The target is a bacterial nuclear transport factor 2 family protein.

Target sequence: MPGDEQAIQNLLHRYCELQDAADFVGVSELFRHATYRVQNGPTSRGYDEVLALKTHHDRKHADGSLRTKHVTTNTIIELGAMGRTASTRSYFLVLQATEVLPLQVVIAGRYLDTFERADGAWRFTDRLIVSELIGDLSQHIRDNPLTS

Starting binder sequence: GEDYIIFPSGKILLGLKFPNKKVLEKLAEKVKKEVEKIMKKYGYKFKISIVYGRILYVEVPLKSKEKKEIEKAKKVVKEVAKKVKEIIKEYEKQ

Computed backbone of the complex, before any changes:
């Protein structure tokens, strides 16, 4: 049976599935109650701002997906006092392959995340994205990240 | 499409992609100075960030959510975008 740590892990993995599928509505729902922050970059608050950022930032390919595999691993989970909050720090990798990009890691770094238990379920309250290893992002990020 | 989005929280996010890291590194100081000049001219607070080694973001808090203010802020960020794109184009012609 899933406990608190498994439920939190599932949220981390759910982000990966939704992101790879370019399901930006689903991603935005995950962060409805959260801040979504890029280190040294923009902060997006809640559903509407995350949706706007993802729709403009990430490159959706002809098959309707990002052509990526987001992988979150090396996760350290810390439950807060009284079991109502939690934090994680994880590695992330984004693999990608397209007709013009051989299978490779296009970016890697860390997620620093916080969570709260609300209405019997865990949810994100904050995500800080720390991008540390930058590869070829030409097929992942739109040529102009804020235009359609 | 536009180079910016308007956040419900009351800010505009302008994002501009440079051709590569080398161009960004060579132009970063000039671009930052021009953005600062334009923002000071119109009296806007702003935050500049560079992400992924090639994307310039400019976050501009709106002074209010009134339609007139939003239209003014749009014109200002369009001026910034035009200037930065001109700087990039001039560099690439050399």
């Amino acid at each position: 049976m899933p406990g608190d740590e498994q439920a939190i892990q599932n949220l981390l993995h759910r982000y990966c599935e939704l992101q790879d599928a370019a399901d930006f509505v689903g991603v935005s729902e995950l962060f409805r109650h959260a801040t979504y922050r890029v280190q040294n970059g923009p902060t997006s608050r809640g559903y509407d701002e995350v949706l706007a950022l993802k729709t403009h930032h990430d490159r959706k390919h002809a098959d309707g997906s990002l052509r990526t595999k987001h992988v979150t691993t090396n996760t350290i989970i810390e439950l807060g006092a009284m079991g109502r909050t939690a934090s994680t720090r994880s590695y992330f990798l984004v693999l990608q392959a397209t007709e013009v990009l051989p299978l490779q890691v296009v970016i890697a770094g860390r997620y620093l995340d916080t969570f709260e238990r609300a209405d019997g379920a865990w949810r994100f309250t904050d995500r800080l994205i720390v991008s540390e290893l930058i590869g070829d992002l030409s097929q992942h990020i739109r040529d102009n990240p804020l235009t359609s | 499409g536009e180079d910016y989005i308007i956040f419900p929280s009351g800010k505009i996010l302008l994002g501009l992609k440079f051709p590569n890291k080398k161009v960004l590194e060579k132009l970063a100081e000039k671009v930052k100075k021009e953005v600062e000049k334009i923002m000071k001219k119109y009296g806007y607070k702003f935050k500049i960030s560079i992400v992924y080694g090639r994307i310039l973001y400019v976050e501009v808090p709106l002074k209010s959510k009134e339609k007139k203010e939003i239209e003014k802020a749009k014109k200002v960020v369009k001026e910034v975008a035009k200037k930065v794109k001109e700087i990039i184009k001039e560099y690439e012609k050399q």

All structures and outcomes below were computed, and none has been tested experimentally.

## L13E and E59R

The first variant combined L13E and E59R, on the binder's second and fourth strands. L13 had rested against target P42 and L146, and E59 against P42.

The pair ranked far worse than the starting design, which remained the parent sequence. No reliable bound arrangement was predicted. Placing a charge where leucine had covered nonpolar residues may have been costly, as may the charge reversal at 59, but their effects could not be separated.

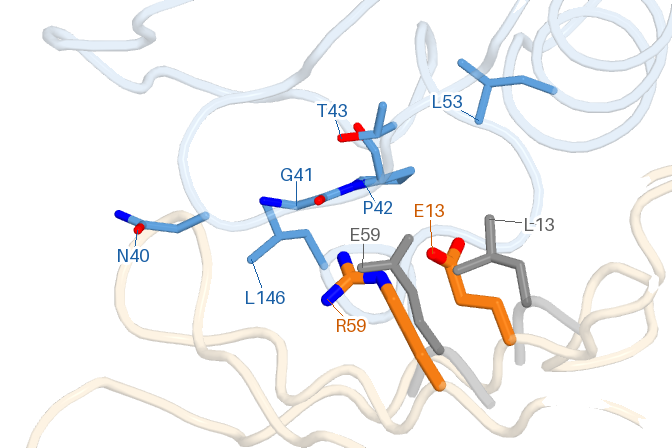
L13E and E59R near target P42 and L146, with old side chains in gray, new ones in orange and target residues in blue. Each close-up shows one of several predicted models, with close polar atoms joined by dashes; the text follows the consensus of the predictions, so the two can differ.

## K17I and Y52F

Next came K17I and Y52F. Binder K17, on the second strand, had formed a salt bridge with target D143, while the loop residue Y52 lay against target I107, S131, L137 and I141.

The calculation favored this variant, and it became the parent sequence. I17 gave up the salt bridge, contacted target I141 and N144, and hydrogen-bonded to N144 through its backbone. F52 traded target L137 for V38. Both side chains were less polar, which plausibly suited these largely hydrophobic partners, though neither mutation could be credited alone.

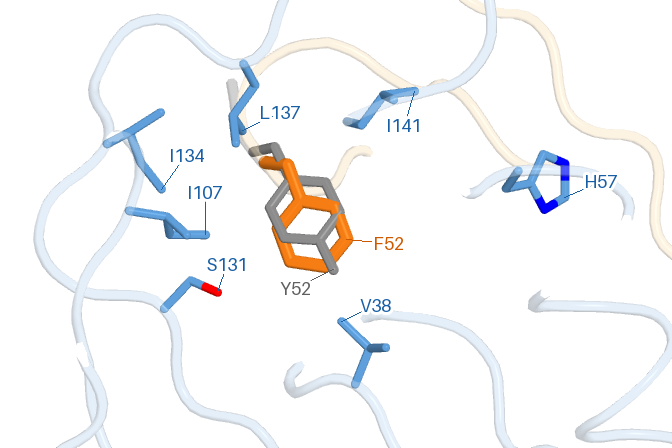
Y52F among target V38, I107, S131, L137 and I141.

## I17S

I17S put a small polar side chain in place of the binder isoleucine that touched target I141 and N144.

The ranking was essentially unchanged, and I17 was kept. The serine hydrogen-bonded to the backbone of target R142, and binder R54 gained a salt bridge with target D143. These polar interactions may have offset the lost packing.

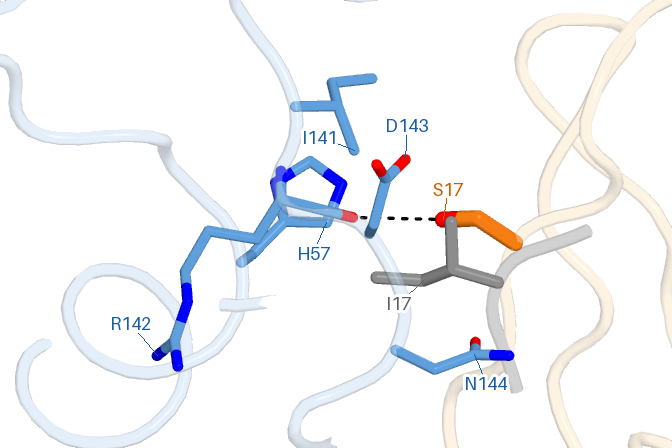
I17S beside target I141, R142, D143 and N144.

## F7W

Binder F7, on the first strand, lay against E49 in a target helix. F7W enlarged its ring.

This was predicted to weaken binding and was not adopted. Tryptophan reached target A52 and L53 as well as E49, but hydrogen bonds from binder K11 to the target T43 backbone and from binder Y57 to target H57 disappeared. The bulkier ring may have shifted the neighboring strands, costing more than its added contacts supplied.

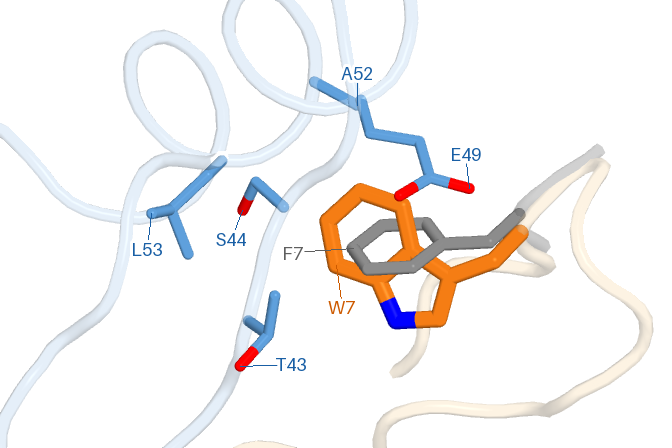
F7W next to target E49, A52 and L53.

## R54T

R54T shortened a side chain on the binder's fourth strand that had contacted target S138.

The calculation showed no real preference, so the parent sequence stood. Threonine only grazed target I141, while binder L16 and P19 picked up contacts with target L146 and T147, respectively. The arginine's contact with S138 appeared dispensable.

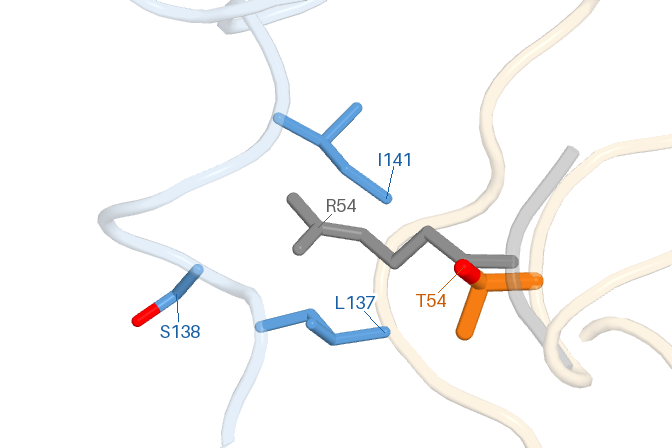
R54T near target L137, S138 and I141.

## I17F and V51K

This variant paired I17F with V51K. Binder I17 had contacted target I141 and N144, and V51, on the third strand, had sat against target V38.

It was strongly disfavored, and both mutations were dropped. F17 lay against target N144 and P145 without the former backbone hydrogen bond. K51 touched target V38 and G41 and hydrogen-bonded to the Q39 backbone. Nearby, binder F52 gained target L137 but lost V38 and S131, and binder I55 lost target I141. Either larger side chain could have disturbed this hydrophobic cluster.

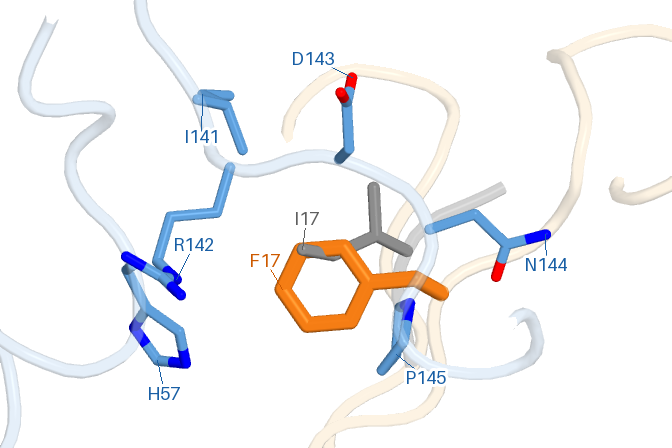
I17F alongside target I141, N144 and P145.

## E59Q

E59Q removed the charge from the binder glutamate resting on target P42 while preserving its length.

The variant ranked about level with the parent sequence, which was retained. Glutamine kept the P42 contact and added a hydrogen bond to the target G41 backbone, although binder Y57 lost its hydrogen bond to target H57. A negative charge did not seem necessary here.

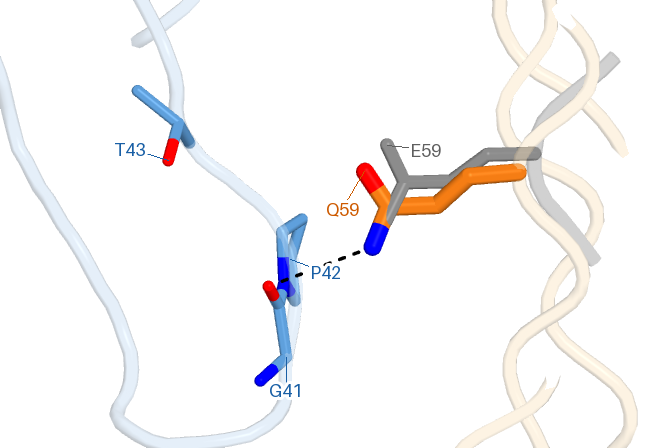
E59Q by target G41, P42 and T43.

## L13F

In the parent sequence, binder L13 also leaned on target P42. L13F made this side chain aromatic.

The calculation disfavored the mutation, and leucine stayed. Phenylalanine still touched P42, and binder I5 and I55 gained contacts with target L53 and H57, respectively. However, binder E59 lost P42, and binder K11 lost its hydrogen bond to the target T43 backbone. The ring probably crowded its neighbors around the proline.

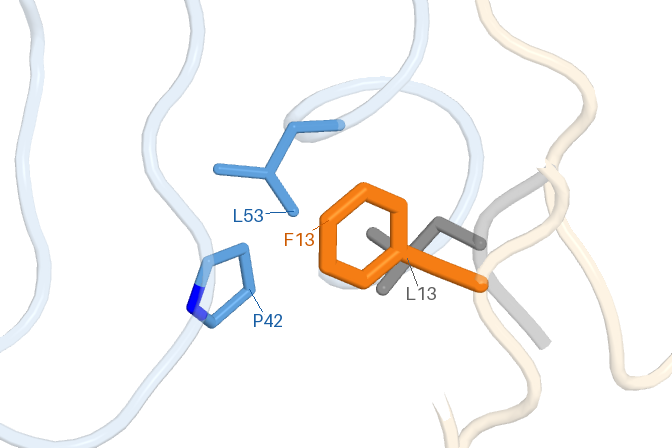
L13F near target P42 and L53.

## D3E

D3E lengthened an acidic residue in the binder's N-terminal loop, where aspartate had only brushed target P145.

There was no appreciable change in rank, and D3 was retained. Glutamate made fuller contact with P145, and binder L16 and R54 reached target L146 and I141, respectively. These additions brought no evident benefit, perhaps because position 3 lay at the margin of the site.

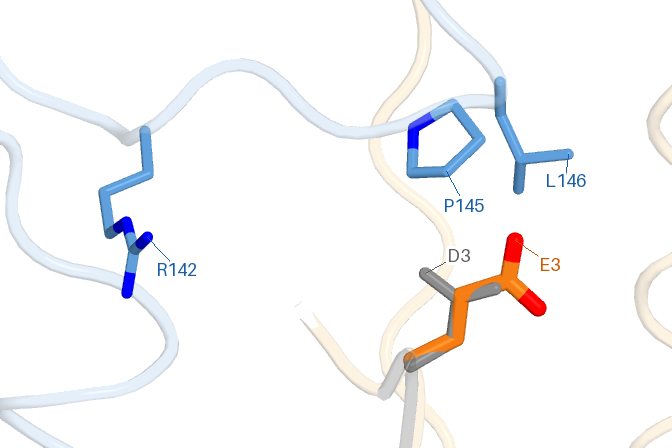
D3E near target R142, P145 and L146.

## S9E

Binder S9, in the loop after the first strand, hydrogen-bonded to target E49 through both backbone and side chain. S9E substituted a glutamate.

Predicted binding weakened, so the serine was kept. E9 touched E49 but made neither hydrogen bond, and it brought two negative charges close together. Repulsion and the loss of serine's hydroxyl donor were the likely causes.

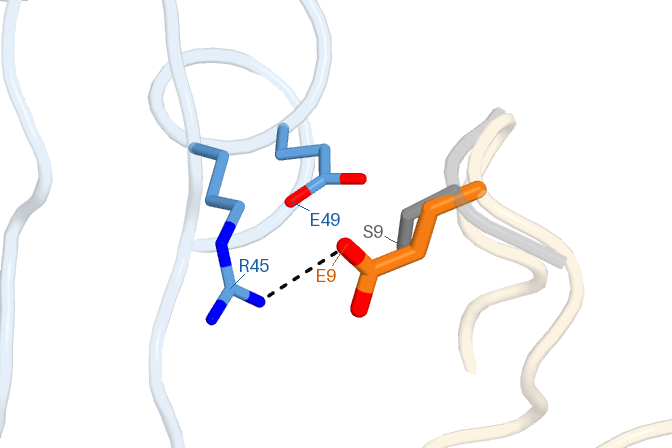
S9E with target R45 and E49.

## K47L and F52I

K47L and F52I were introduced together. Binder K47, on the third strand, had scarcely reached target G41, whereas F52 was nestled among target V38, I107, S131 and I141.

The combination ranked worse and was set aside. L47 had no consistent partner on the target. I52 contacted target I134, L137 and I141 but no longer V38, I107 or S131. Binder I55 also lost target I141, and binder E59 lost target P42. Isoleucine may have filled the site less well than a flat ring, though a contribution from K47L could not be excluded.

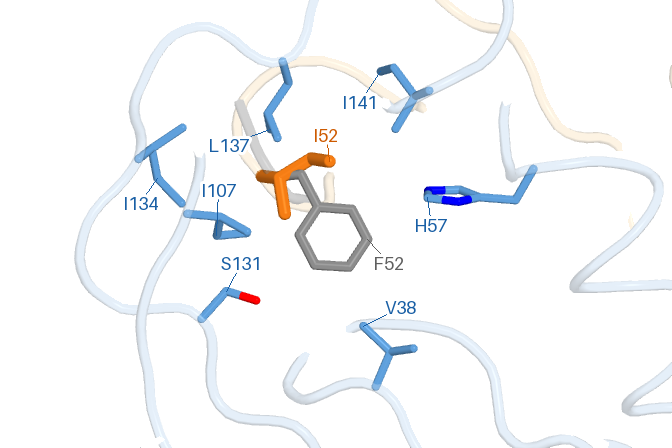
F52I among target V38, I107, S131, I134, L137 and I141.

## F7Y

F7Y added a hydroxyl to the binder ring that lay against target E49.

This mutation was predicted to strengthen binding and joined K17I and Y52F in the parent sequence. Tyrosine kept the E49 contact and both touched and hydrogen-bonded to target S44. Binder R54 also reached target I141. The hydroxyl probably helped by finding a polar partner without the width of tryptophan.

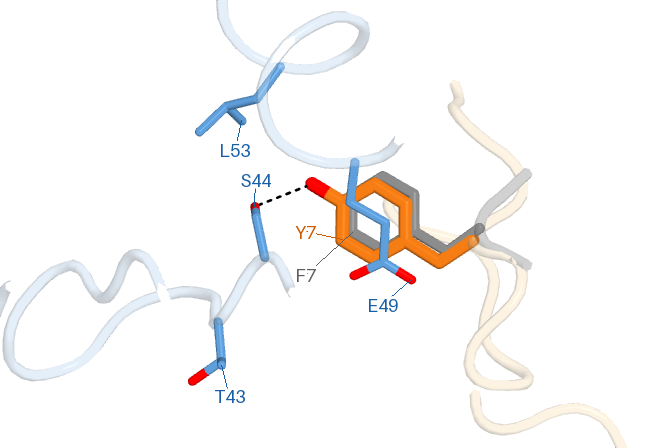
F7Y beside target S44 and E49.

## F52Y

F52Y restored the binder's original tyrosine where phenylalanine had contacted target V38, I107, S131 and I141.

The two ranked about equally, and F52 stayed. Tyrosine exchanged target V38 for L137, binder I17 and R54 lost target I141, and binder Y57 lost its hydrogen bond to target H57. The site apparently accepted either ring. This hinted that K17I had contributed to the earlier paired gain, although the background now differed.

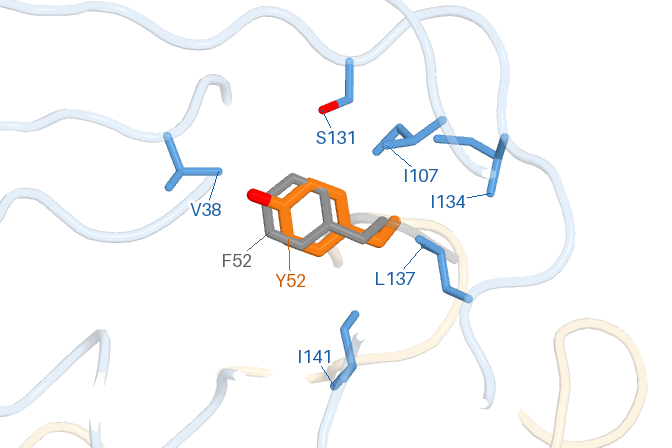
F52Y among target V38, I107, S131, L137 and I141.

## E59A

E59A cut the binder side chain lying on target P42 down to a methyl group.

The variant ranked worse than the parent sequence and was discarded. Alanine made no lasting target contact, and binder R54 lost target I141. Since glutamine had been tolerated, the position seemed to need enough reach to cover the proline, with or without a negative charge.

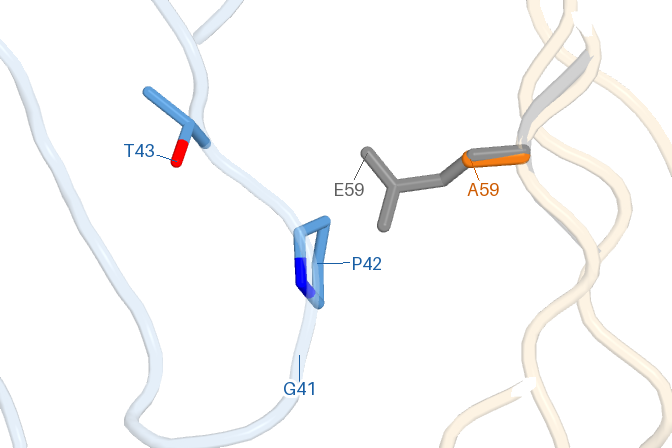
E59A near target G41, P42 and T43.

## G15E

Binder G15, on the second strand, had only marginal contact with target H57. G15E gave it an acidic side chain.

The result ranked better, and E15 was carried into the parent sequence. It hydrogen-bonded to target H56 and H57, lay against H56, and formed a salt bridge and a backbone hydrogen bond with target R142. Binder D3 also formed a salt bridge with R142, while binder I5 and L16 reached target L53 and L146, respectively. Some packing was lost, including that of binder F52 against target I141. The carboxylate likely paid off by linking the helix histidines to the loop arginine, partners that glycine had left largely unused.

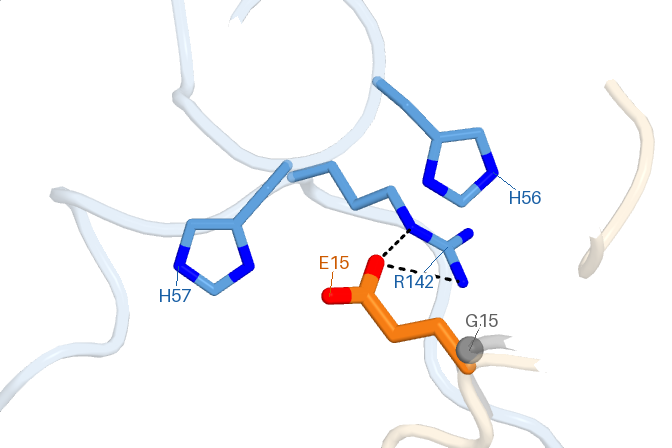
G15E with target H56, H57 and R142.

## L16N and E59I

Here L16N accompanied E59I. Binder L16, on the second strand, had contacted target L146, and E59 had covered target P42.

The calculation heavily disfavored the pair, leaving the parent sequence unchanged. N16 made no stable target contact, and I59 hardly reached P42. Binder I17 lost its contact with target P145 and its backbone hydrogen bond to L146, and binder V84 also lost L146. Asparagine may have loosened the hydrophobic grip on the target's tail, and branched isoleucine may have lacked reach, but neither was tested alone.

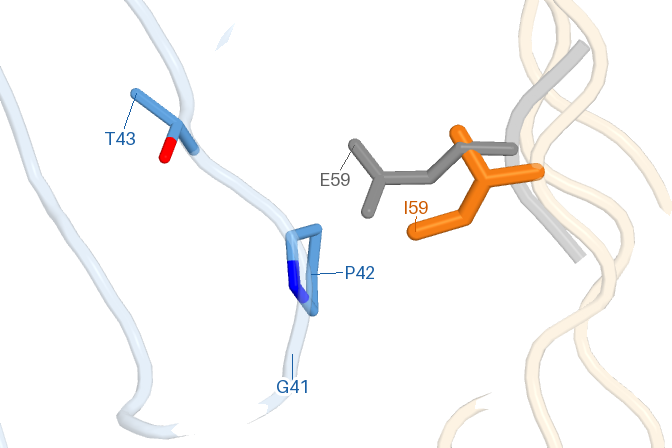
E59I near target G41, P42 and T43.

## What the predictions favor

The best design carried F7Y, G15E, K17I and Y52F. It ranked far better than the start, and its interface was predicted with confidence.

Final binder sequence: GEDYIIYPSGKILLELIFPNKKVLEKLAEKVKKEVEKIMKKYGYKFKISIVFGRILYVEVPLKSKEKKEIEKAKKVVKEVAKKVKEIIKEYEKQ

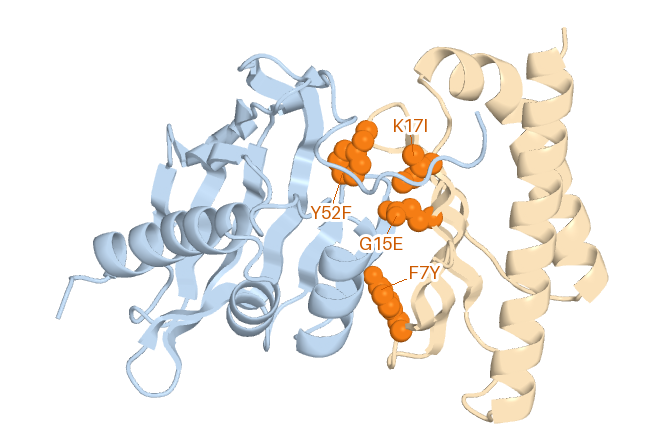
The final complex, with the target in pale blue, the binder in pale orange and the side chains that differ from the start as orange spheres.

On the polar parts of the target, the predictions favored well-matched hydrogen bonds and charges. These came from binder Y7 reaching target S44, a small donor such as binder S9 facing target E49, and binder E15 engaging target H56, H57 and R142.

Elsewhere they favored packing of the right size. Target P42 was covered by binder L13, Y57 and a long side chain at 59, either glutamate or glutamine. The site around target V38, I107, S131 and L137 took phenylalanine or tyrosine at binder position 52, with V51 alongside. Target L146 was held by binder L16, F18, V84, K85 and I88 and by the backbone of I17, although support for keeping L16 and V51 came only from paired mutations. Binder positions 3, 17 and 54 tolerated glutamate, serine and threonine, respectively, in the backgrounds tested.

The calculations argued against an acidic residue at binder position 9, extra bulk such as tryptophan at 7 or phenylalanine at 13, and truncation at 59.